Substitutions in an antibody Fv directed at a DUF5659 domain-containing protein

The target is a DUF5659 domain-containing protein from Bacteria candidate phyla, possibly a single domain of it: MENQTTEKQFVEQHKFADSYFFSSSDINLIASFCCYGYKIHYVNKQDPSKAIFYIKRDKNLDELIRAYFCKEIRVEPMDFANAIKALKTRIYNT

The starting Fv, with its heavy chain (HC) and light chain (LC) each numbered sequentially, is: VH: QVQLVESGGGLVKPGGSLRLSCAASGFFFNVLEMNWVRQAPGKGLEWVGRIESKLDGYTTDHAAPVKGRFAISRDDSENTLYLQMNSLKTEDTAVYYCTTIYFEIIGGTPEVEEVWGQGTMVTVSS VL: DIQMTQSPSSLSASVGDRVTITCRAGQSISDYLNWYQQKPGKAPKLLIYAANSLQSGVPSRFSGSGSGTDFTLTISSLQREDFATYYCQQKYDGYSFGGGTKVEIK

Backbone model:
């Protein structure tokens, strides 16, 4: 009974984190969001080969996610390259 | 212990001003969006406004009935949220709560919880 | 401000009853909807977030459903401690609340 409740709480906490935060290890996706002004709130680096970036979710991010996967997003090339560099620096300097 | 405590409520005449405080403890205040919610006696909950964290530029948003009369600010060095209420009206009579979503890093993953204060009573009456 | 229409405004039910409370948004709010429980003299307590996600520590008899404009809170088997007022809140734009539903025991 307690084990079942604890497992449900764990699943619900992860789902709530997904609902409050958008998270991804796709550095190109995250860099695109950074070009649109989104800030990284947290980076999970427990797996050194796969950093997970957390961004506060809002309705505008929901639309940007849709646009990215529909290939509708447009970013300035140097802004994007700089965003990629900044994300890689954040992985390796913390 | 994670805690929010409101203070500064009281009796004020219409047209007057009052400043409420919300003291935060037990968590990292400076990274959180903060909210004010009110509840008139015997009535429902009403969102008053919010202020974003420093990371999100300290931007504010207010509900239409209080826009232009109320101002939300924060002092991250004192872990304190403020609500400046001006041009008060009798319909502003309510218990005022501060609330936030705070998060902790557990096993490398942010885990989120919603926290409410106990409220402070504001009465606007002649 | 997004109008949130909550119904019913009150209901009476017995322990063990299935209770359903609805909330309608004046525009699509995706899944940006929370449900709260408030007991007299207490601050509200979060039950459901993101329309259908159960908050930690909340009994599994509570569930939420819906997306877009129409949302439902269900209590599958009402308990004595569930006497309270329930509120929906949209978190899409300017975090407005519904009018509340008072649940009373018969």
């Amino acid at each position: 009974m307690e084990n079942q409740t604890t497992e449900k709480q764990f699943v619900e906490q992860h789902k709530f984190a997904d609902s409050y935060f958008f998270s991804s290890s796709d550095i190109n996706l995250i860099a695109s969001f950074c070009c649109y002004g989104y800030k990284i709130h947290y980076v999970n680096k427990q797996d050194p080969s796969k950093a997970i970036f957390y961004i506060k979710r809002d309705k505008n991010l929901d639309e940007l996610i849709r646009a990215y996967f529909c290939k509708e997003i447009r970013v300035e090339p140097m802004d994007f390259a700089n965003a990629i560099k900044a994300l890689k620096t954040r992985i390796y300097n913390t | 212990q994670v805690q929010l405590v409101e203070s500064g409520g009281g009796l004020v005449k219409p047209g007057g001003s009052l400043r409420l405080s919300c003291a935060a403890s037990g968590f990292f205040f400076n990274v959180l969006e903060m909210n004010w919610v009110r509840q008139a006696p015997g009535k429902g909950l009403e969102w008053v406004g919010r202020i974003e964290s420093k990371l999100d530029g300290y931007t504010t948003d207010h509900a239409a009935p209080v826009k232009g009369r109320f101002a939300i600010s924060r002092d991250d060095s004192e872990n304190t949220l403020y609500l400046q209420m001006n041009s008060l009206k009798t319909e502003d009579t309510a218990v005022y709560y501060c609330t936030t979503i705070y998060f902790e890093i557990i096993g490398g993953t942010p885990e989120v919880e919603e926290v409410w204060g106990q409220g402070t009573m504001v009465t606007v009456s002649s | 401000d997004i109008q949130m229409t909550q119904s019913p405004s009150s209901l009476s039910a017995s322990v063990g009853d299935r209770v359903t409370i609805t909330c309608r948004a004046g525009q699509s709010i995706s899944d940006y909807l929370n449900w709260y429980q408030q007991k007299p003299g207490k601050a509200p307590k979060l039950l459901i977030y993101a329309a259908n996600s159960l908050q930690s520590g909340v009994p599994s008899r509570f569930s939420g459903s819906g997306s877009g404009t129409d949302f439902t809170l269900t209590i599958s088997s009402l308990q004595r401690e569930d006497f309270a007022t329930y509120y929906c809140q949209q978190k899409y734009d300017g975090y407005s609340f519904g009018g509340g539903t008072k649940v009373e025991i018969k």

Nothing here has been measured, and all structures and effects on binding are computed predictions.

The first mutant, HC G108T with HC E111H, is likely neutral for binding relative to the starting design, which remains the reference, the best design so far. HC G108 makes backbone hydrogen bonds to target Y42 and N44, whereas threonine only grazes target H14 and N44. The new histidine brushes target Q13. The pose shifts, and HC P110 loses its packing against target F21, Y42 and Y54, but new contacts from HC F103 and I105 may compensate.

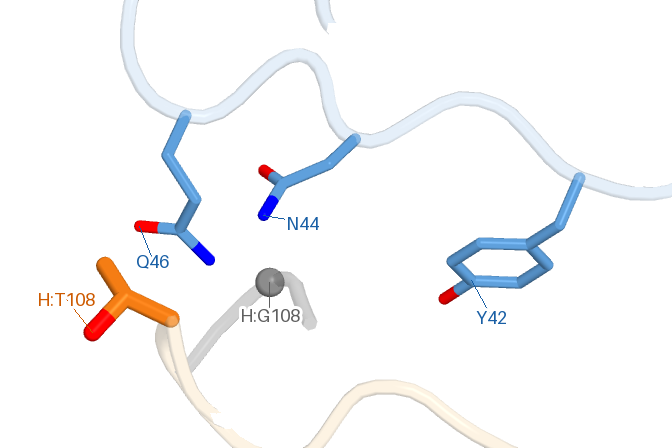
HC G108T beside target Y42, N44 and Q46, with the old residue in gray, the new in orange and the target's residues in blue. Throughout, dashed lines are the polar contacts of just the one model drawn; the text counts only contacts that most of the models share.

With HC P110S and LC L54N, the binder is predicted to hold the target far more loosely. No reliable pose emerges. In the reference, HC P110 lies against target F21, Y42 and Y54, while LC L54 has no lasting contact, so the likelier cause is a small polar serine facing three aromatic rings.

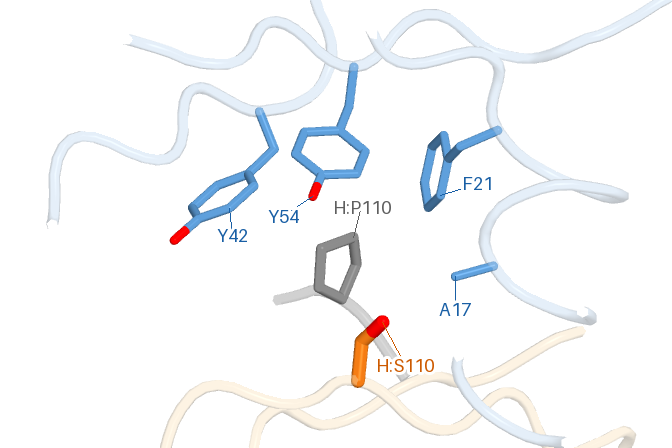
HC P110S, overlaid on the reference pose, with target A17, F21, Y42 and Y54.

Under HC L55K and LC Y32W, the predicted affinity falls steeply, and the binder cannot be placed with confidence. Lysine would bring a positive charge to where HC L55 rests on target K39 and H41. Tryptophan is bulkier than LC Y32 and lacks its hydroxyl, which could disrupt hydrogen bonds to target R57, D62 and the backbone of D58 and K59. Either substitution could be responsible.

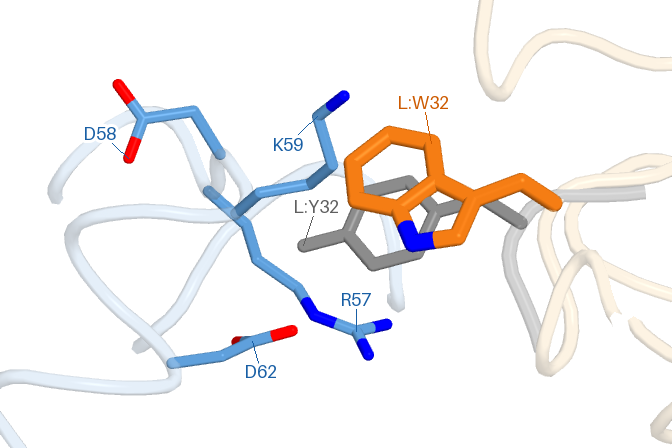
LC Y32W with target R57, D58, K59 and D62.

Following HC E52T and HC V112L, the complex shows severely impaired binding in the prediction. Its geometry is uncertain, but threonine cannot keep the salt bridge from HC E52 to target K56. Leucine may also crowd target Y20 and F21, against which the shorter valine fits.

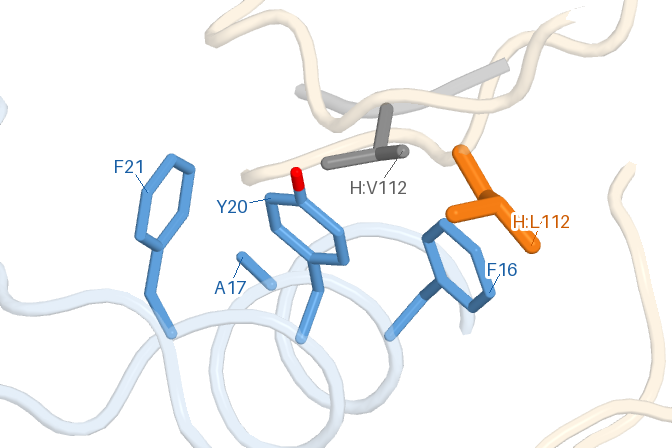
HC V112L, overlaid on the reference pose, with target F16, A17, Y20 and F21.

Carrying HC I101V and LC Y32L, the binder is expected to attach far less firmly, with no well-defined pose. Valine shortens a side chain that meets target Y20. Leucine removes both the ring and the hydroxyl that LC Y32 presents to the target segment from R57 to D62, plausibly the greater loss.

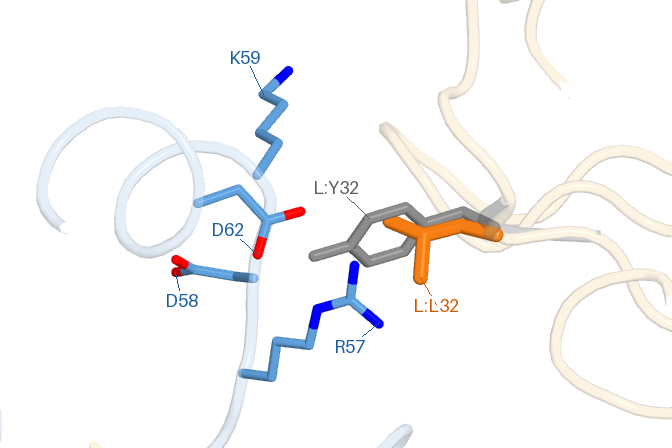
LC Y32L, overlaid on the reference pose, with target R57, D58, K59 and D62.

The pair HC E33R and HC L55F is likely detrimental to binding. The mutant's contacts are unresolved, but arginine reverses the charge of a salt-bridge partner of target K56, which suggests repulsion. Any cost of fitting phenylalanine against target K39 and H41 cannot be separated from this.

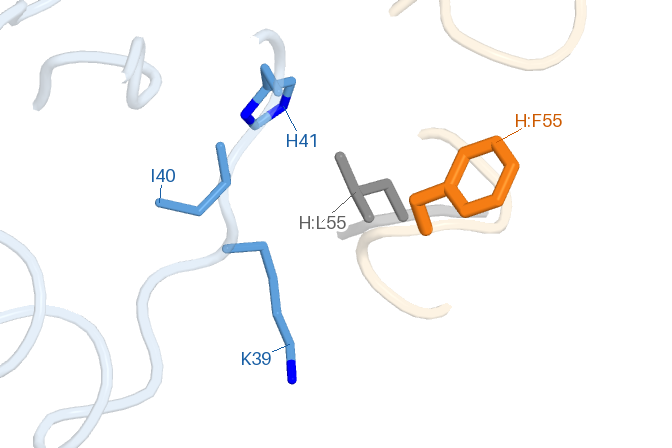
HC L55F, overlaid on the reference pose, with target K39, I40 and H41.

With HC L55I and HC G108I, the binder is predicted to bind much like the reference, and neither substitution is kept. HC I55 preserves the packing against target K39 and H41. HC I108 retains the backbone hydrogen bond to target N44, loses that to Y42 and leans on Q46, while LC L46 gains contact with target F16. Glycine thus appears dispensable at HC 108.

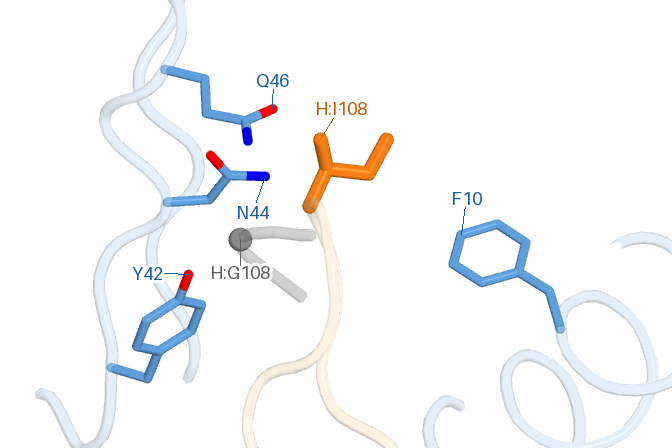
HC G108I with target F10, Y42, N44 and Q46.

Under HC G107T and HC G108M, the computed affinity declines, and no dependable pose is found. In the reference, these glycines lie beside target Y42, N44 and Q46. Since HC 108 has tolerated other side chains, the cost may come from threonine at HC 107, from methionine specifically, or from losing two flexible residues at once.

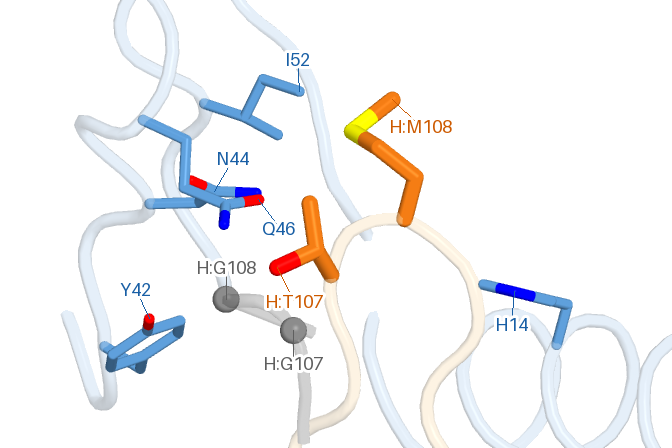
HC G107T and G108M, overlaid on the reference pose, with target Y42, N44 and Q46.

Following HC D56L and HC P110N, the modelled complex shows greatly impaired binding and no settled arrangement. Leucine removes a negative charge in marginal contact with target H41 and K56. Asparagine, like serine before it, would place a polar group against target F21, Y42 and Y54, strengthening the inference that this patch prefers a nonpolar partner.

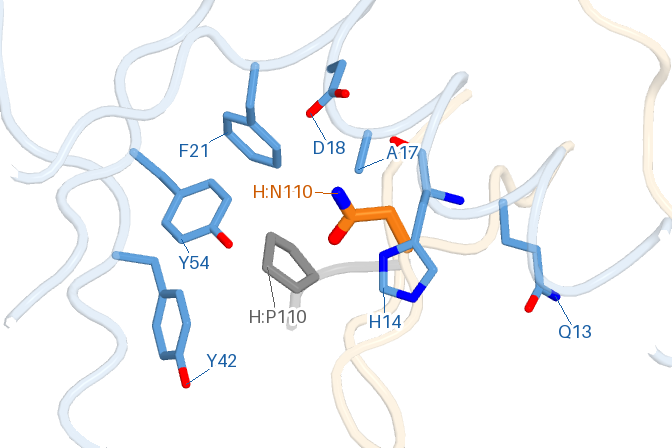
HC P110N, overlaid on the reference pose, with target A17, F21, Y42 and Y54.

Carrying HC I101M and LC N52Y, the binder is predicted to attach less firmly. HC I101 rests against target Y20, and LC N52 makes no consistent contact. Without a trustworthy pose for the mutant, the contacts do not explain the loss.

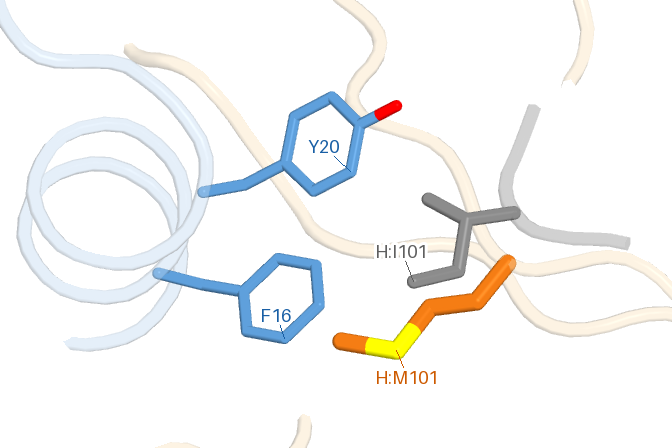
HC I101M, overlaid on the reference pose, with target F16 and Y20.

HC I101Y with LC L54H is likely neutral for binding, and the reference stands. Tyrosine reaches target F21 as well as Y20, while the histidine makes no stable contact. In a shifted pose, HC E114 and LC N34 form hydrogen bonds to target Y20. These gains seem to be offset by lost contacts from HC G108, HC P110 and LC Y49 to target Y42, F21 and S19, respectively.

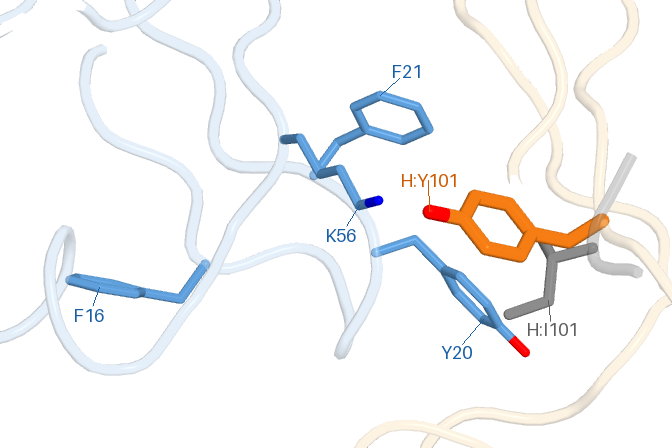
HC I101Y with target F16, Y20, F21 and K56.

With HC G108F and LC Y32L, predicted binding is far looser, and the binder's placement is unclear. Phenylalanine might disturb the backbone hydrogen bonds to target Y42 and N44. However, LC Y32L has now accompanied a large loss with two different partners, which points to the tyrosine's network around target R57 and D62.

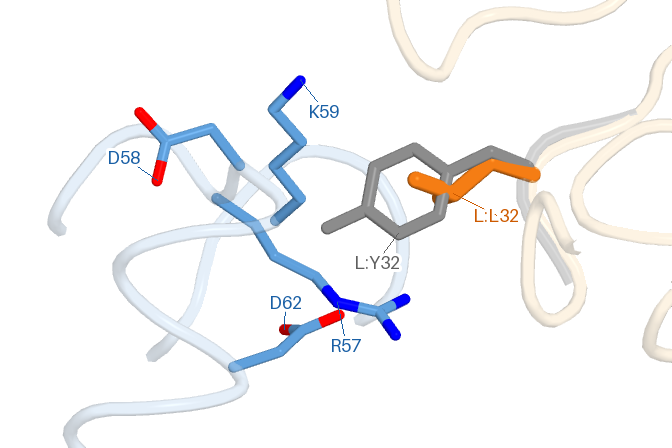
LC Y32L, superimposed on the reference pose, beside target R57, D58, K59 and D62.

Under HC P110I and LC Q55E, the predicted affinity rises, and this mutant becomes the reference. Isoleucine keeps proline's contacts with target F21, Y42 and Y54, and its larger branched side chain may fill that patch better. HC V112 trades target Y20 for A17, and LC L46 meets target F16. LC E55 only skims target F16, although its contribution cannot be excluded.

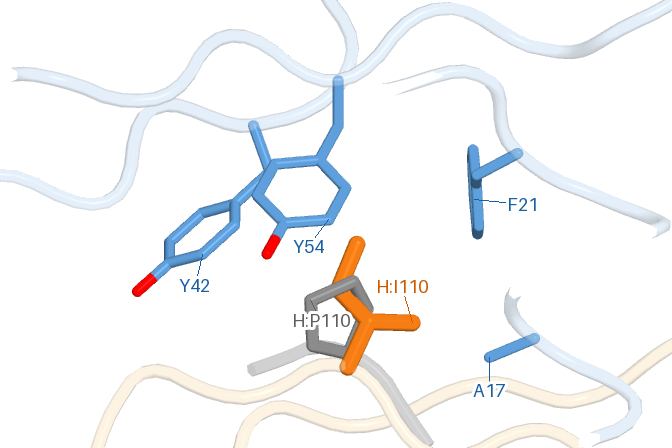
HC P110I with target A17, F21, Y42 and Y54.

Following HC F103W and LC K91R, the complex shows improved binding in the prediction, and both are carried into the new reference. Tryptophan maintains the contact with target F21 and extends to H41, consistent with a larger ring covering more surface. LC 91 has no persistent target contact before or after, so any effect from it is probably indirect.

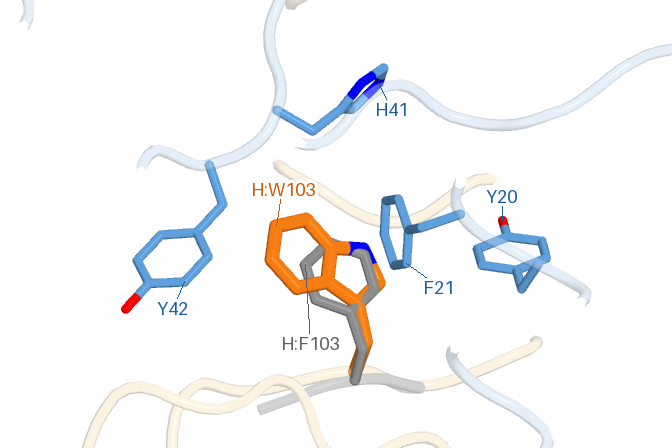
HC F103W with target Y20, F21, H41 and Y42.

Carrying HC I101P and HC I105T, the binder is expected to attach less firmly than this reference. HC I101 now touches target F16 and Y20, but proline retains only Y20. Threonine still meets target Y42, though with less nonpolar surface than isoleucine. HC V112 gains target F21, apparently too little when HC I110 also loses target A17 and LC S53 its hydrogen bond to target H14.

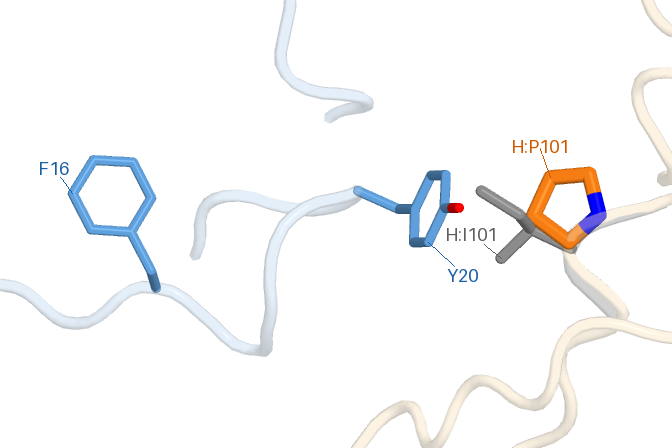
HC I101P with target F16 and Y20.

HC I110L with LC Y49N is likely to be strongly detrimental to binding. Leucine keeps target F21, Y42 and Y54 but loses A17. The change at LC Y49, a framework residue, is more extensive. Tyrosine lies along target H14, K15, F16 and S19 and hydrogen-bonds to the backbone of H14 and F16, whereas asparagine reaches only D18 and the S19 backbone. HC I101 and V112 also lose target F16, suggesting that the hold on this segment loosens despite new contacts to target Y20 and F21.

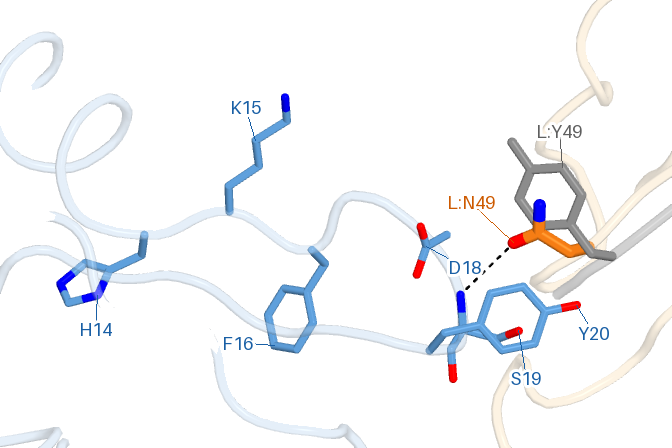
LC Y49N with target H14, K15, F16, D18, S19 and Y20.

With HC G108R and LC Y49R, the binder is predicted to bind much more loosely. HC R108 keeps the backbone bond to target N44 and rests against Q46, but the loop's backbone bonds to target Y42 and Q46 disappear. LC R49 forms a salt bridge with target D18 and a hydrogen bond to S19, yet gives up H14, K15 and F16. The new polar pairs seem a poor exchange for the tyrosine's broad contact.

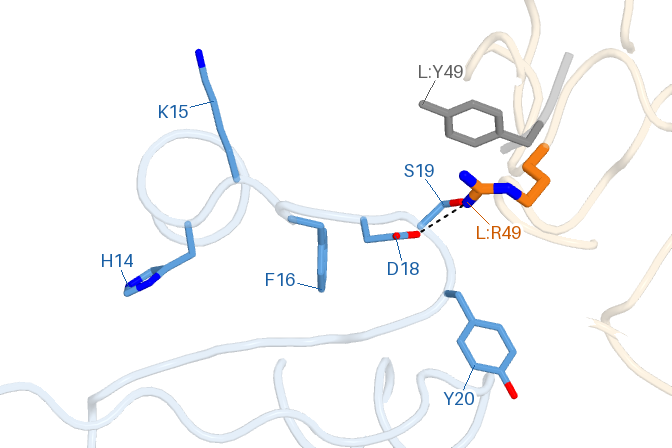
LC Y49R with target H14, K15, F16, D18, S19 and Y20.

Under HC I101P and HC T109I, the computed affinity hardly moves, and the reference is retained. Proline again loses target F16, while HC E33 gains a hydrogen bond to target Y20 and HC V112 reaches target F21. HC 109 stays at the fringe of target Y42. The earlier loss with HC I101P may therefore owe more to HC I105T, unless HC T109I compensates here.

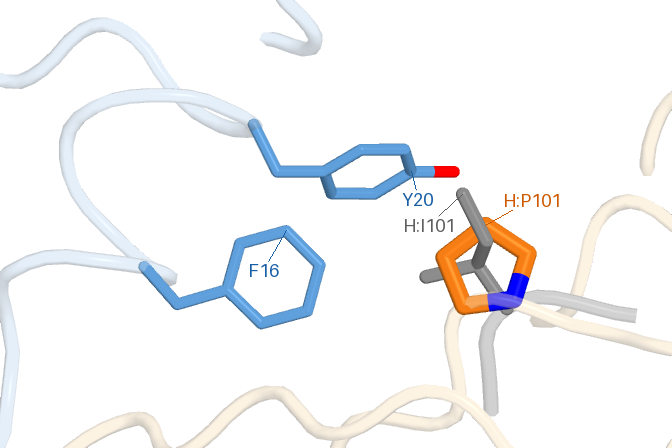
HC I101P beside target F16 and Y20.

The best design overall combines HC F103W, HC P110I, LC Q55E and LC K91R. It is predicted to bind far better than the starting Fv, through an interface modelled with moderate confidence. Its sequence is: VH: QVQLVESGGGLVKPGGSLRLSCAASGFFFNVLEMNWVRQAPGKGLEWVGRIESKLDGYTTDHAAPVKGRFAISRDDSENTLYLQMNSLKTEDTAVYYCTTIYWEIIGGTIEVEEVWGQGTMVTVSS VL: DIQMTQSPSSLSASVGDRVTITCRAGQSISDYLNWYQQKPGKAPKLLIYAANSLESGVPSRFSGSGSGTDFTLTISSLQREDFATYYCQQRYDGYSFGGGTKVEIK

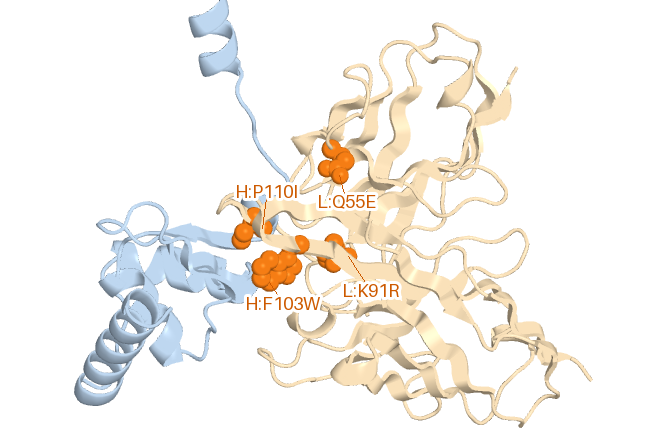
The final complex, with the target in pale blue, the binder in pale orange and side chains that differ from the start as orange spheres.

The predictions favor a hydrophobic third heavy-chain loop over the target's aromatic surface, with isoleucine at HC 110 against target F21, Y42 and Y54, tryptophan at HC 103 spanning target F21 and H41, and isoleucine at HC 105 on target Y42. Around this core they favor keeping the acidic HC E33 and E52 beside target K56, an aliphatic residue at HC 55 and valine at HC 112. Two tyrosines combine packing with hydrogen bonds, LC Y32 on target R57 to D62 and LC Y49 on target H14 to S19. HC 101 and 108 accept some replacements without evident gain.

The predictions disfavor polar residues at HC 110, removing or reversing the charges facing target K56, replacing both HC G107 and G108, and exchanging either tyrosine, even for a residue that forms a new salt bridge. Because every mutant carries two substitutions, these preferences at single positions remain inferences.